Mutations in an antibody Fv modelled against ferrous iron transport protein A

The starting design was an antibody Fv that sat mainly against the N-terminal stretch of ferrous iron transport protein A from Bacillota, meeting it with CDR-H3, CDR-L1 and CDR-L2. Every structure and effect described here was computed from predicted complexes, not measured.

Target sequence: MEGAKMPLRMAPLGEEVEIRRLAADEKVKRHLENLGLAVGQRVTVLSAEGGAVILRVKDGRMALDRQMSAGIFI

Starting design: VH: EVTLKESGPALVKPTQTLTLTCTFSGFSGDPSKIKAGWIRQPPGKALEWLANILRRDKKIYNPSLKNRLTISKDTSKNQVVLTMTNMDPVDTATYYCARIFHKLLGVWGQGTMVTVSS VL: DIQMTQSPSSLSASVGDRVTITCLASEDNDLLIAWYQQKPGKAPKLLIYANKFLHSGVPSRFSGSGSGTDYTLTISSLQPEDFATYYCQQDYNGRITFGGGTKVEIK

Predicted complex (target, then binder):
């Protein structure tokens, strides 16, 4: 079985999950990593309505639009 | 590796309370982290979701049946329990439990037929 | 809550046929749809998750697609073991709804 095949939006709300793959070009991948969303990082999805995702990473919150969240797999 | 088995009464009378158990086998993790759901299917009819129990004992019920359903965990027995009050002949169905992984029902029990009849 | 209207309710097809099954969501909430196969007397089995990803062990003749309100399951070349009932499923805010099912029968 290959690595993660679940898009971030499949995460149950309020439960901590681990980022297992970033499926994006190098520029987008670097941007996600600079936001603290690297492979191995644990995040909590607080909202996933309409394809947009609100995450908690450590004590901070951030919003990802549909395109950014679509490249993150758990 | 993980398997589920439903058990409980096969026949109940109208107005009685149904209690079903779902026993997990092959689960090696912390039993309190078990996430499970219950789904029923009347003979020849569609699947109907009943309830989920998630981590930290979070419970979500089908709104149309909310006042009749209770879901709980018995972690000492690796079990998830569904109770449904005021049974009626229209509740005759096969009842399934399923393991929840993320938002998916990935592993299902074999199901148990429940008949509600005088 | 979001209703899933599945069509057709039944169909007859021959081995080798291309079969398409549709679920229509009552609202455009950018859903992540799962598809299940159920044979008589058996529990459902997961086929497709998140609209288009095949579950482990599912043959490549199965595919899923869709967005907005329209979601489809396609069997590109129907095999004898594919005669079954198929259900779509959505999960929105923790509440699960299944479609009404599509029975695929031998013509």
């Amino acid at each position: 079985m290959e690595g993660a095949k679940m898009p971030l939006r499949m995460a149950p709300l309020g439960e901590e999950v681990e980022i297992r793959r970033l499926a994006a070009d190098e520029k987008v991948k670097r941007h996600l990593e600079n936001l603290g969303l690297a492979v191995g990082q644990r995040v909590t999805v607080l909202s996933a309505e309409g394809g947009a995702v609100i995450l908690r990473v450590k004590d901070g919150r951030m919003a990802l639009d549909r395109q950014m969240s679509a490249g993150i797999f758990i | 590796e993980v398997t589920l088995k439903e058990s409980g009464p096969a026949l109940v009378k109208p107005t009685q309370t149904l209690t079903l158990t779902c026993t997990f086998s092959g689960f090696s993790g912390d039993p309190s982290k078990i996430k499970a759901g219950w789904i029923r299917q009347p003979p020849g009819k569609a699947l109907e979701w009943l309830a989920n129990i998630l981590r930290r004992d979070k419970k979500i019920y089908n709104p149309s049946l909310k006042n009749r359903l209770t879901i709980s965990k018995d972690t000492s027995k690796n079990q998830v329990v569904l109770t449904m009050t005021n049974m009626d002949p229209v509740d005759t169905a096969t009842y399934y439990c399923a393991r929840i992984f993320h938002k998916l029902l990935g592993v299902w029990g074999q199901g148990t037929m429940v008949t509600v009849s005088s | 809550d979001i209703q899933m209207t599945q069509s057709p309710s039944s169909l007859s097809a021959s081995v080798g046929d291309r079969v398409t099954i549709t679920c229509l969501a009552s609202e455009d909430n950018d859903l992540l749809i799962a598809w299940y196969q159920q044979k008589p007397g058996k529990a459902p089995k997961l086929l497709i998750y998140a609209n288009k990803f095949l579950h482990s062990g599912v043959p490549s003749r199965f595919s899923g697609s869709g967005s907005g309100t329209d979601y489809t399951l396609t069997i590109s070349s129907l095999q004898p073991e594919d005669f079954a009932t198929y259900y779509c499923q959505q999960d929105y805010n923790g509440r699960i709804t299944f479609g009404g099912g599509t029975k695929v029968e031998i013509k």

Binder residues carry H: or L: for the heavy or light chain and are numbered sequentially along each. Target residues have no prefix.

In CDR-H3, H:Phe101, H:His102 and H:Leu104 gathered around Met6, while H:Lys103 lay against Met10 and hydrogen-bonded to the Arg9 backbone. L:Leu32, L:Tyr49, L:Ala50 and L:Phe53 between them covered Lys5, Met6, Pro7, Arg9, Met10 and Phe73. Salt bridges joined H:Lys35 to Glu15, and L:Asp30 to Arg9 and Arg66.

The first candidate put arginine in place of H:Lys33, leucine in place of H:His102 and arginine in place of L:Asn93, and computed binding fell sharply. The histidine had touched Met6, Pro12 and Ile74, whereas the other two residues hardly met the target. The candidate could not be placed reliably, so its new contacts were unknown.

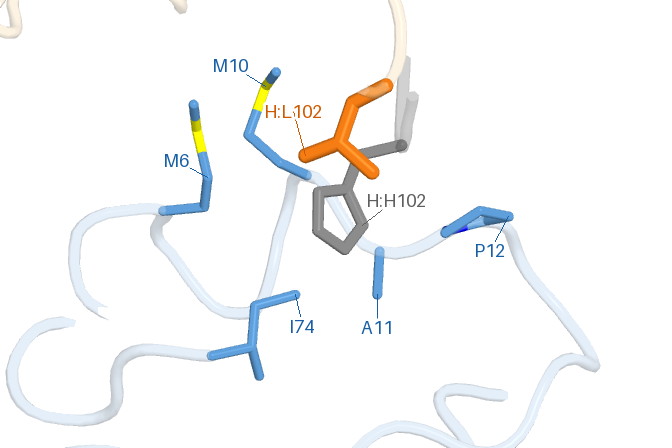
Leucine (orange) in place of H:His102 (gray), with target residues including Met6, Pro12 and Ile74 in blue. Dashes in these pictures mark polar contacts in a single prediction; the discussion ignores those that don't recur across predictions.

Arginine in place of H:Lys103 left predicted binding about the same. Both long, positive side chains lay on Met10, and the hydrogen bond to the Arg9 backbone persisted. The starting design remained the running best.

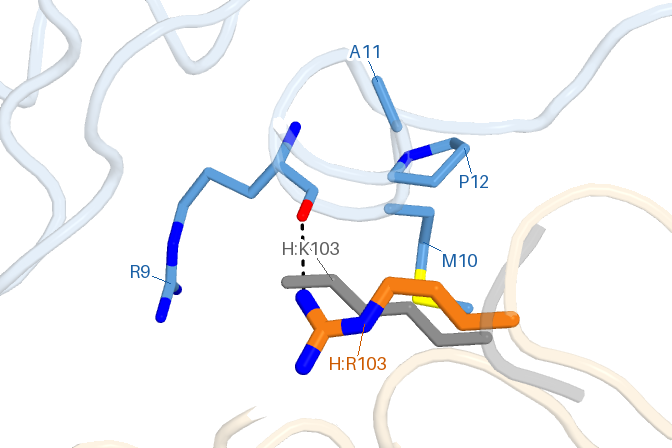
Arginine in place of H:Lys103, beside Arg9 and Met10.

With valine in place of H:Lys103, tyrosine in place of H:Leu104 and leucine in place of L:Ser56, the modelled interaction became much weaker. No dependable complex emerged. L:Ser56 had made no steady contact, so disturbance of the two heavy-chain residues around Met6, Arg9 and Met10 seemed the likelier cause.

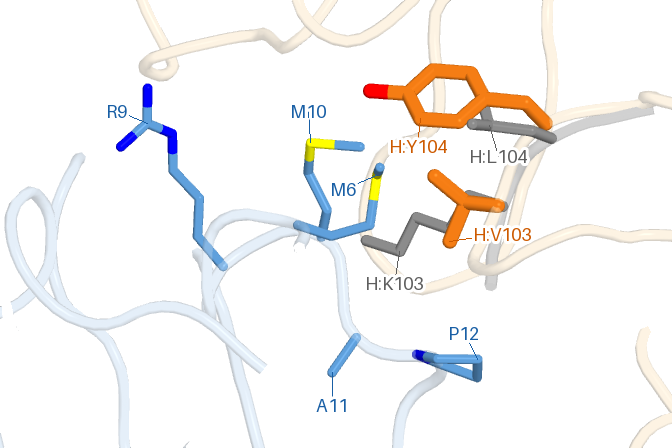
Valine in place of H:Lys103 and tyrosine in place of H:Leu104, near Met6, Arg9 and Met10.

Leucine in place of H:Arg55, tyrosine in place of H:Phe101 and phenylalanine in place of H:His102 gave a predicted gain and became the running best. H:Leu55 stayed against Glu15, and H:Tyr101 shifted from Met6 to Met1, hydrogen-bonding to its backbone. H:Phe102 kept Met6 and Ile74 and exchanged Pro12 for Met10, setting a nonpolar ring among nonpolar side chains. This candidate alone could not apportion the credit.

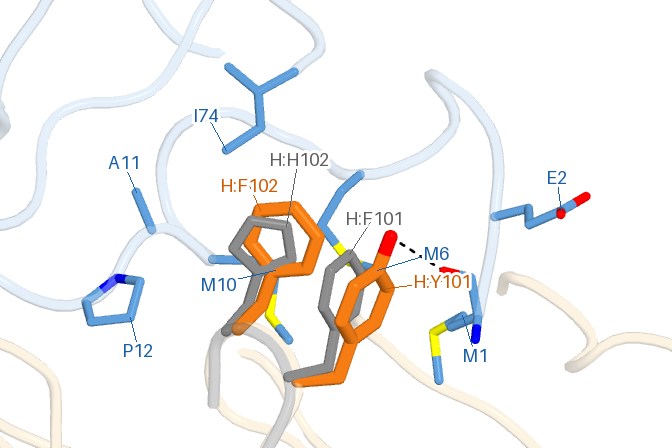
Phenylalanine in place of H:His102 and tyrosine in place of H:Phe101, with Met1, Met6, Met10 and Ile74.

Isoleucine in place of H:Lys35, histidine in place of L:Leu32 and lysine in place of L:Tyr92 made a far poorer predicted binder, whose position on the target was uncertain. The mutations removed the charge that had paired with Glu15 and put a more polar group where leucine had met Arg9 and Met10. Either could have hurt, while L:Tyr92 had only grazed Glu49.

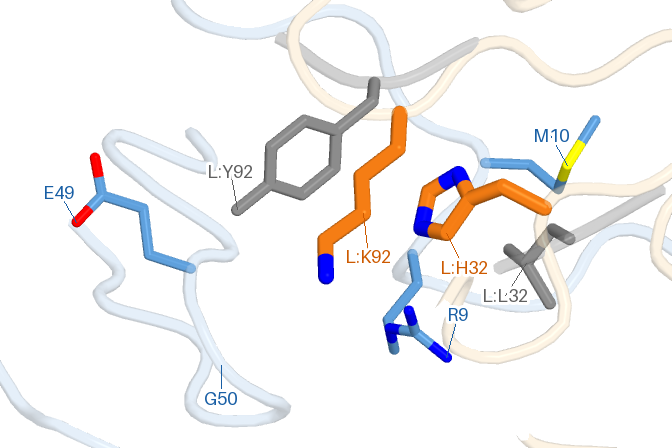
Histidine in place of L:Leu32 and lysine in place of L:Tyr92, overlaid on the earlier pose near Arg9, Met10 and Glu49.

Tyrosine in place of L:Phe53 made no appreciable difference to computed binding and was not kept. Phenylalanine had rested on Pro7 and Phe73, whereas tyrosine only brushed these and Lys5, suggesting that close packing here was not critical.

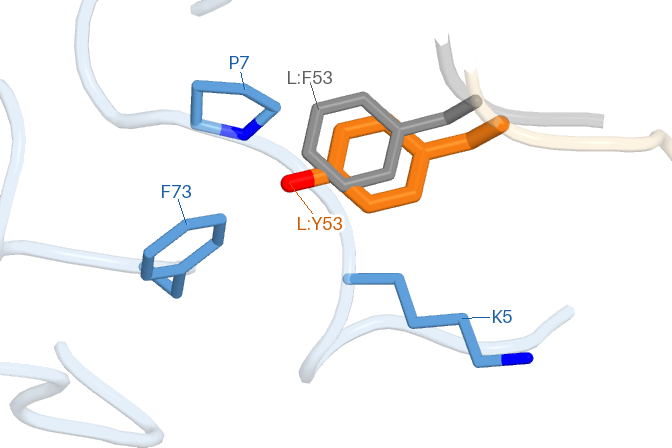
Tyrosine in place of L:Phe53, beside Lys5, Pro7 and Phe73.

Methionine in place of L:Leu32 was predicted to strengthen binding and was carried forward. It retained Arg9 and Met10 and also reached Pro7, plausibly because its unbranched side chain was longer and more flexible. Nearby, L:Asn29 gained hydrogen bonds to Arg9 and the Gly50 backbone.

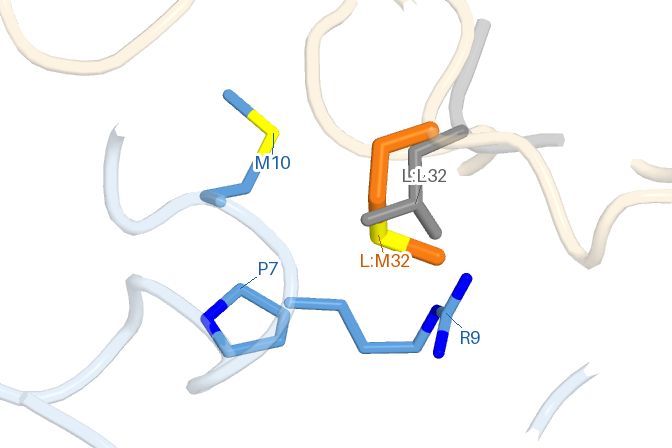
Methionine in place of L:Leu32, with Pro7, Arg9 and Met10.

Histidine in place of H:Phe102, a return to the starting residue, brought a large predicted loss. Both rings touched Met6, Met10 and Ile74, so a change of partners did not explain it. The more polar histidine was probably less suited to burial in this hydrophobic patch.

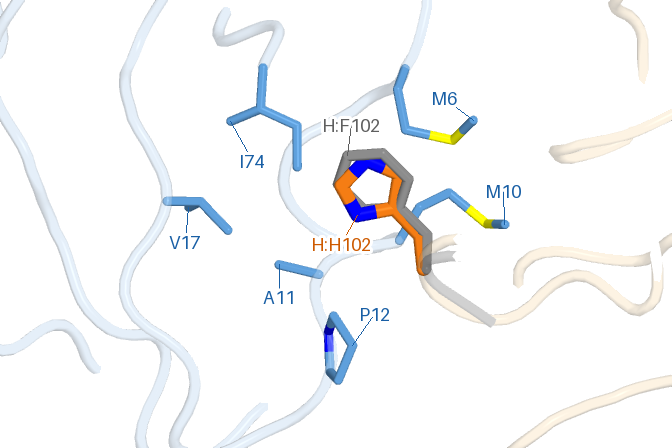
Histidine in place of H:Phe102, among Met6, Met10 and Ile74.

The next candidate had isoleucine in place of H:Leu55, threonine in place of H:Phe102 and aspartate in place of L:Tyr49, and computed binding dropped steeply. Its placement was unreliable. Two aromatic rings that had lain on Met6 had given way to small polar or charged groups, which probably left that methionine poorly covered.

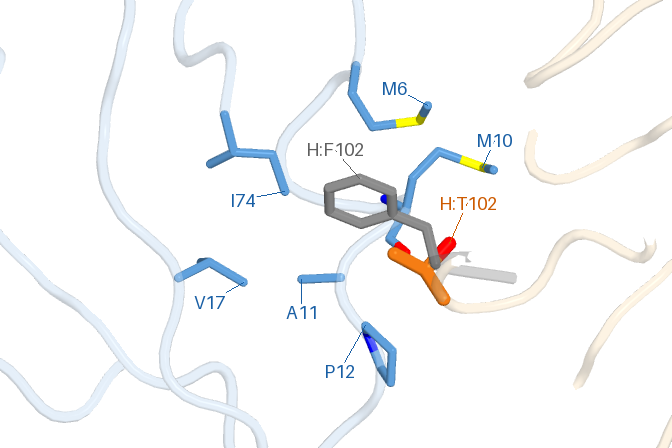
Threonine in place of H:Phe102, overlaid on the earlier pose near Met6, Met10 and Ile74.

On its own, threonine in place of H:Phe102 made the modelled interaction much weaker. It touched Met6 and Pro12 but no longer reached Met10 or Ile74. The effect extended to the light chain, where L:Asn29 lost its hydrogen bonds and L:Met32 left Pro7.

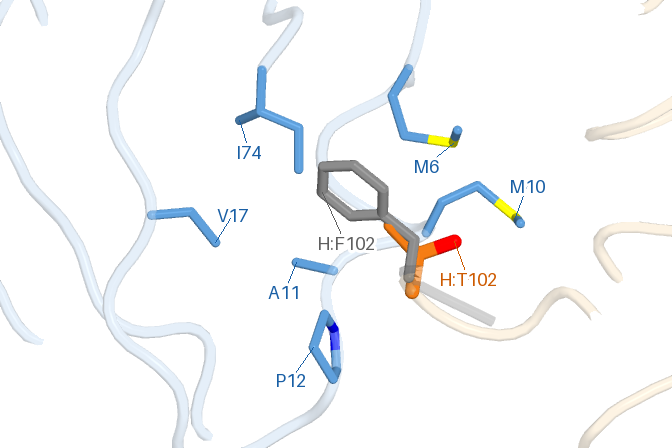
Threonine in place of H:Phe102, with Met6, Met10, Pro12 and Ile74.

Histidine in place of H:Phe102, leucine in place of L:Met32 and arginine in place of L:Tyr92 were together predicted to weaken binding greatly. L:Arg92 formed a salt bridge with Glu49, but H:His102 lacked the Met10 contact and L:Leu32 fell short of Pro7. The new charge pair apparently could not offset the two reversions.

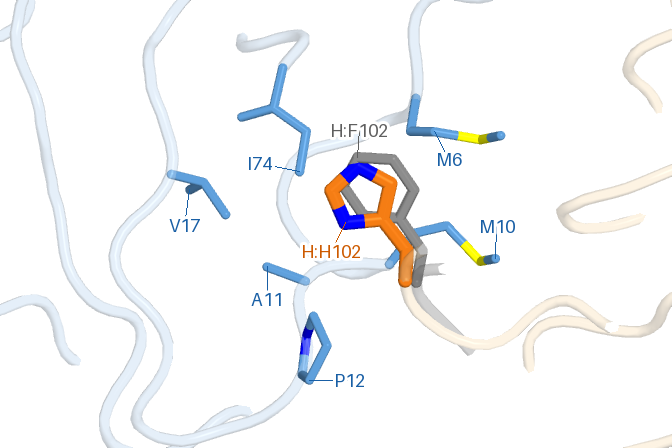
Histidine in place of H:Phe102, near Met6, Met10 and Ile74.

Glycine in place of H:Phe102 produced a far poorer predicted binder. No trustworthy arrangement was found, consistent with the loss of the whole side chain that had spanned Met6, Met10 and Ile74.

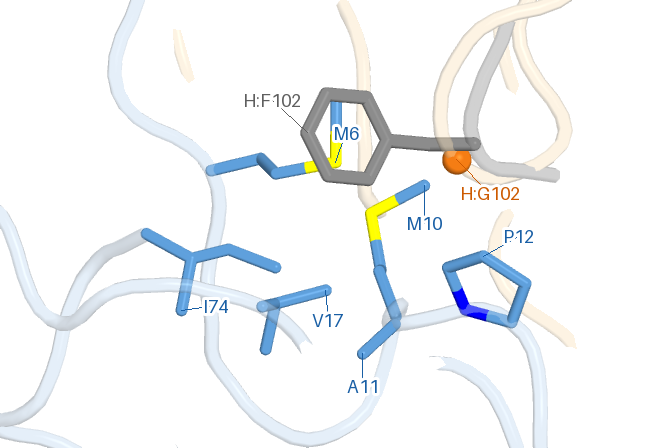
Glycine in place of H:Phe102, beside Met6, Met10 and Ile74.

With aspartate in place of H:Gly106, tyrosine in place of L:Phe53 and leucine in place of L:His55, computed binding went up, and all three joined the running best. H:Asp106 and L:Leu55 both met Met1 from positions that had lacked steady contact. H:Tyr101 and L:Tyr49 also gained contact with Met1, and the latter with Ala4. L:Tyr53 kept Pro7 and traded Phe73 for Lys5. Since that tyrosine had been neutral alone in an earlier background, enclosing Met1 seemed the likelier source of the gain.

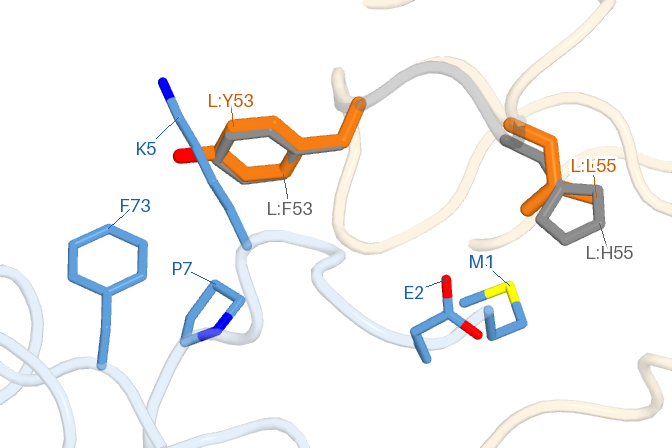
Tyrosine in place of L:Phe53 and leucine in place of L:His55, with Met1, Lys5, Pro7 and Phe73.

Threonine in place of H:Leu54, asparagine in place of H:Leu55 and methionine in place of H:Asp106 led to a predicted loss. The two polar CDR-H2 residues made less contact with Glu15 than the leucines had. H:Met106 still lay on Met1, but L:Tyr49 lost its hold on Ala4 and Lys5.

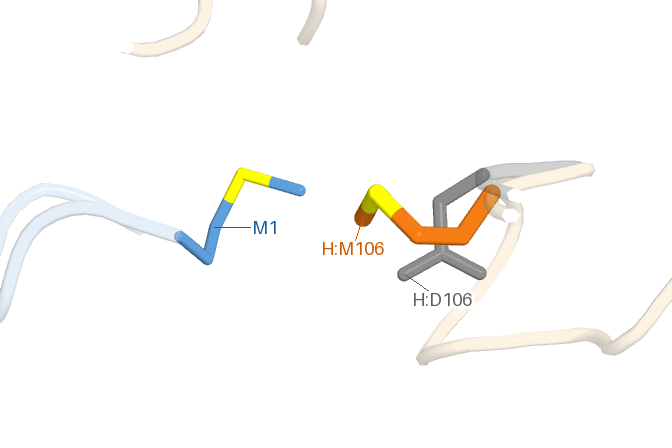
Methionine in place of H:Asp106, next to Met1.

Isoleucine in place of L:Asn29, phenylalanine in place of L:Leu55 and tyrosine in place of L:Asn93 weakened the modelled interaction greatly. L:Ile29 lacked the hydrogen bonds to Arg9 and Gly50, L:Phe55 did not hold Met1, and L:Tyr93 only skimmed Glu49, to which asparagine had hydrogen-bonded. CDR-H3 also gave up contacts with Arg9 and Met10 for Ala11 and Pro12, suggesting that the binder had slid.

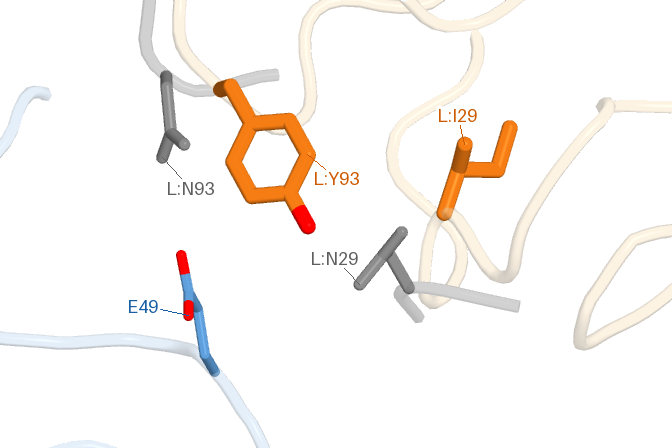
Isoleucine in place of L:Asn29 and tyrosine in place of L:Asn93, shown with Glu49 and the earlier binder overlaid on the new pose.

A candidate with histidine in place of H:Phe102, phenylalanine in place of L:Tyr53 and glutamate in place of L:Tyr92 was a poorer predicted binder. L:Phe53 kept Lys5 and Pro7, but H:His102 missed Met10, and L:Glu92 left Glu49, perhaps repelled by the like charge. The L:Asn29 hydrogen bonds and a salt bridge from L:Asp28 to Arg66 also disappeared.

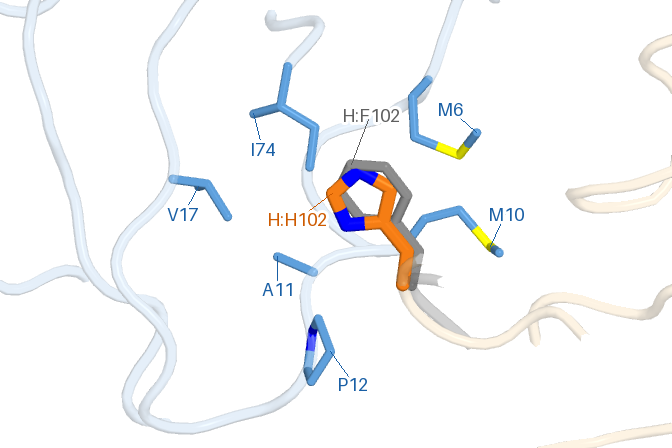
Histidine in place of H:Phe102, shown with Met6, Met10 and Ile74.

Leucine in place of L:Tyr53, lysine in place of L:Tyr92 and methionine in place of L:Asn93 sent computed binding far down. L:Leu53 held only Pro7, and both CDR-L3 residues came away from the target. H:Lys103 and L:Asn29 lost hydrogen bonds to Arg9, and L:Asp28 its salt bridge. New contacts elsewhere with Met1 and Gly51 evidently did not compensate.

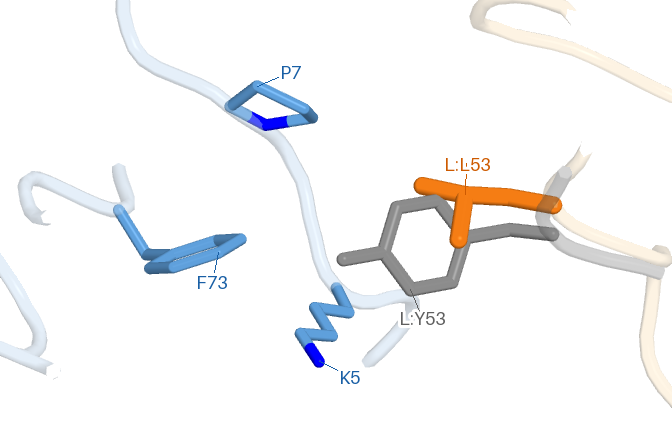
Leucine in place of L:Tyr53, beside Lys5, Pro7 and Phe73.

The best design overall carried H:Leu55, H:Tyr101, H:Phe102, H:Asp106, L:Met32, L:Tyr53 and L:Leu55. It was a far better predicted binder than the starting design, with a confidently modelled interface.

Final design: VH: EVTLKESGPALVKPTQTLTLTCTFSGFSGDPSKIKAGWIRQPPGKALEWLANILLRDKKIYNPSLKNRLTISKDTSKNQVVLTMTNMDPVDTATYYCARIYFKLLDVWGQGTMVTVSS VL: DIQMTQSPSSLSASVGDRVTITCLASEDNDLMIAWYQQKPGKAPKLLIYANKYLLSGVPSRFSGSGSGTDYTLTISSLQPEDFATYYCQQDYNGRITFGGGTKVEIK

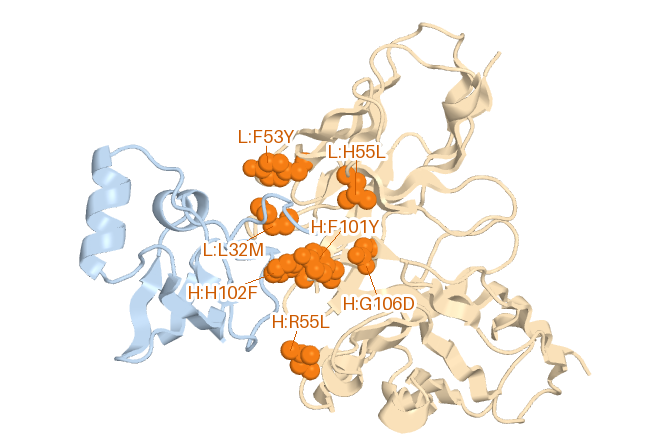
The final complex, with the target pale blue, the binder pale orange and side chains that differ from the start as orange spheres.

The predictions favored hydrophobic cover for the target's N-terminal methionines. The clearest evidence was for phenylalanine at H:102, against Met6, Met10 and Ile74, and flexible methionine at L:32, across Pro7, Arg9 and Met10. Surrounding Met1 with H:Tyr101, H:Asp106, L:Tyr49 and L:Leu55 also appeared useful, though the support came only from combined mutations. Around this core, the favored design kept polar partners: H:Lys35 for Glu15, L:Asp28, L:Asn29 and L:Asp30 for the patch around Arg9 and Arg66, and L:Asn93 for Glu49. Lysine or arginine served at H:103, and phenylalanine or tyrosine at L:53. The predictions argued against small or polar residues at H:102 and, less specifically, against combinations that stripped away the polar partners or replaced L:Tyr92 with a charged residue.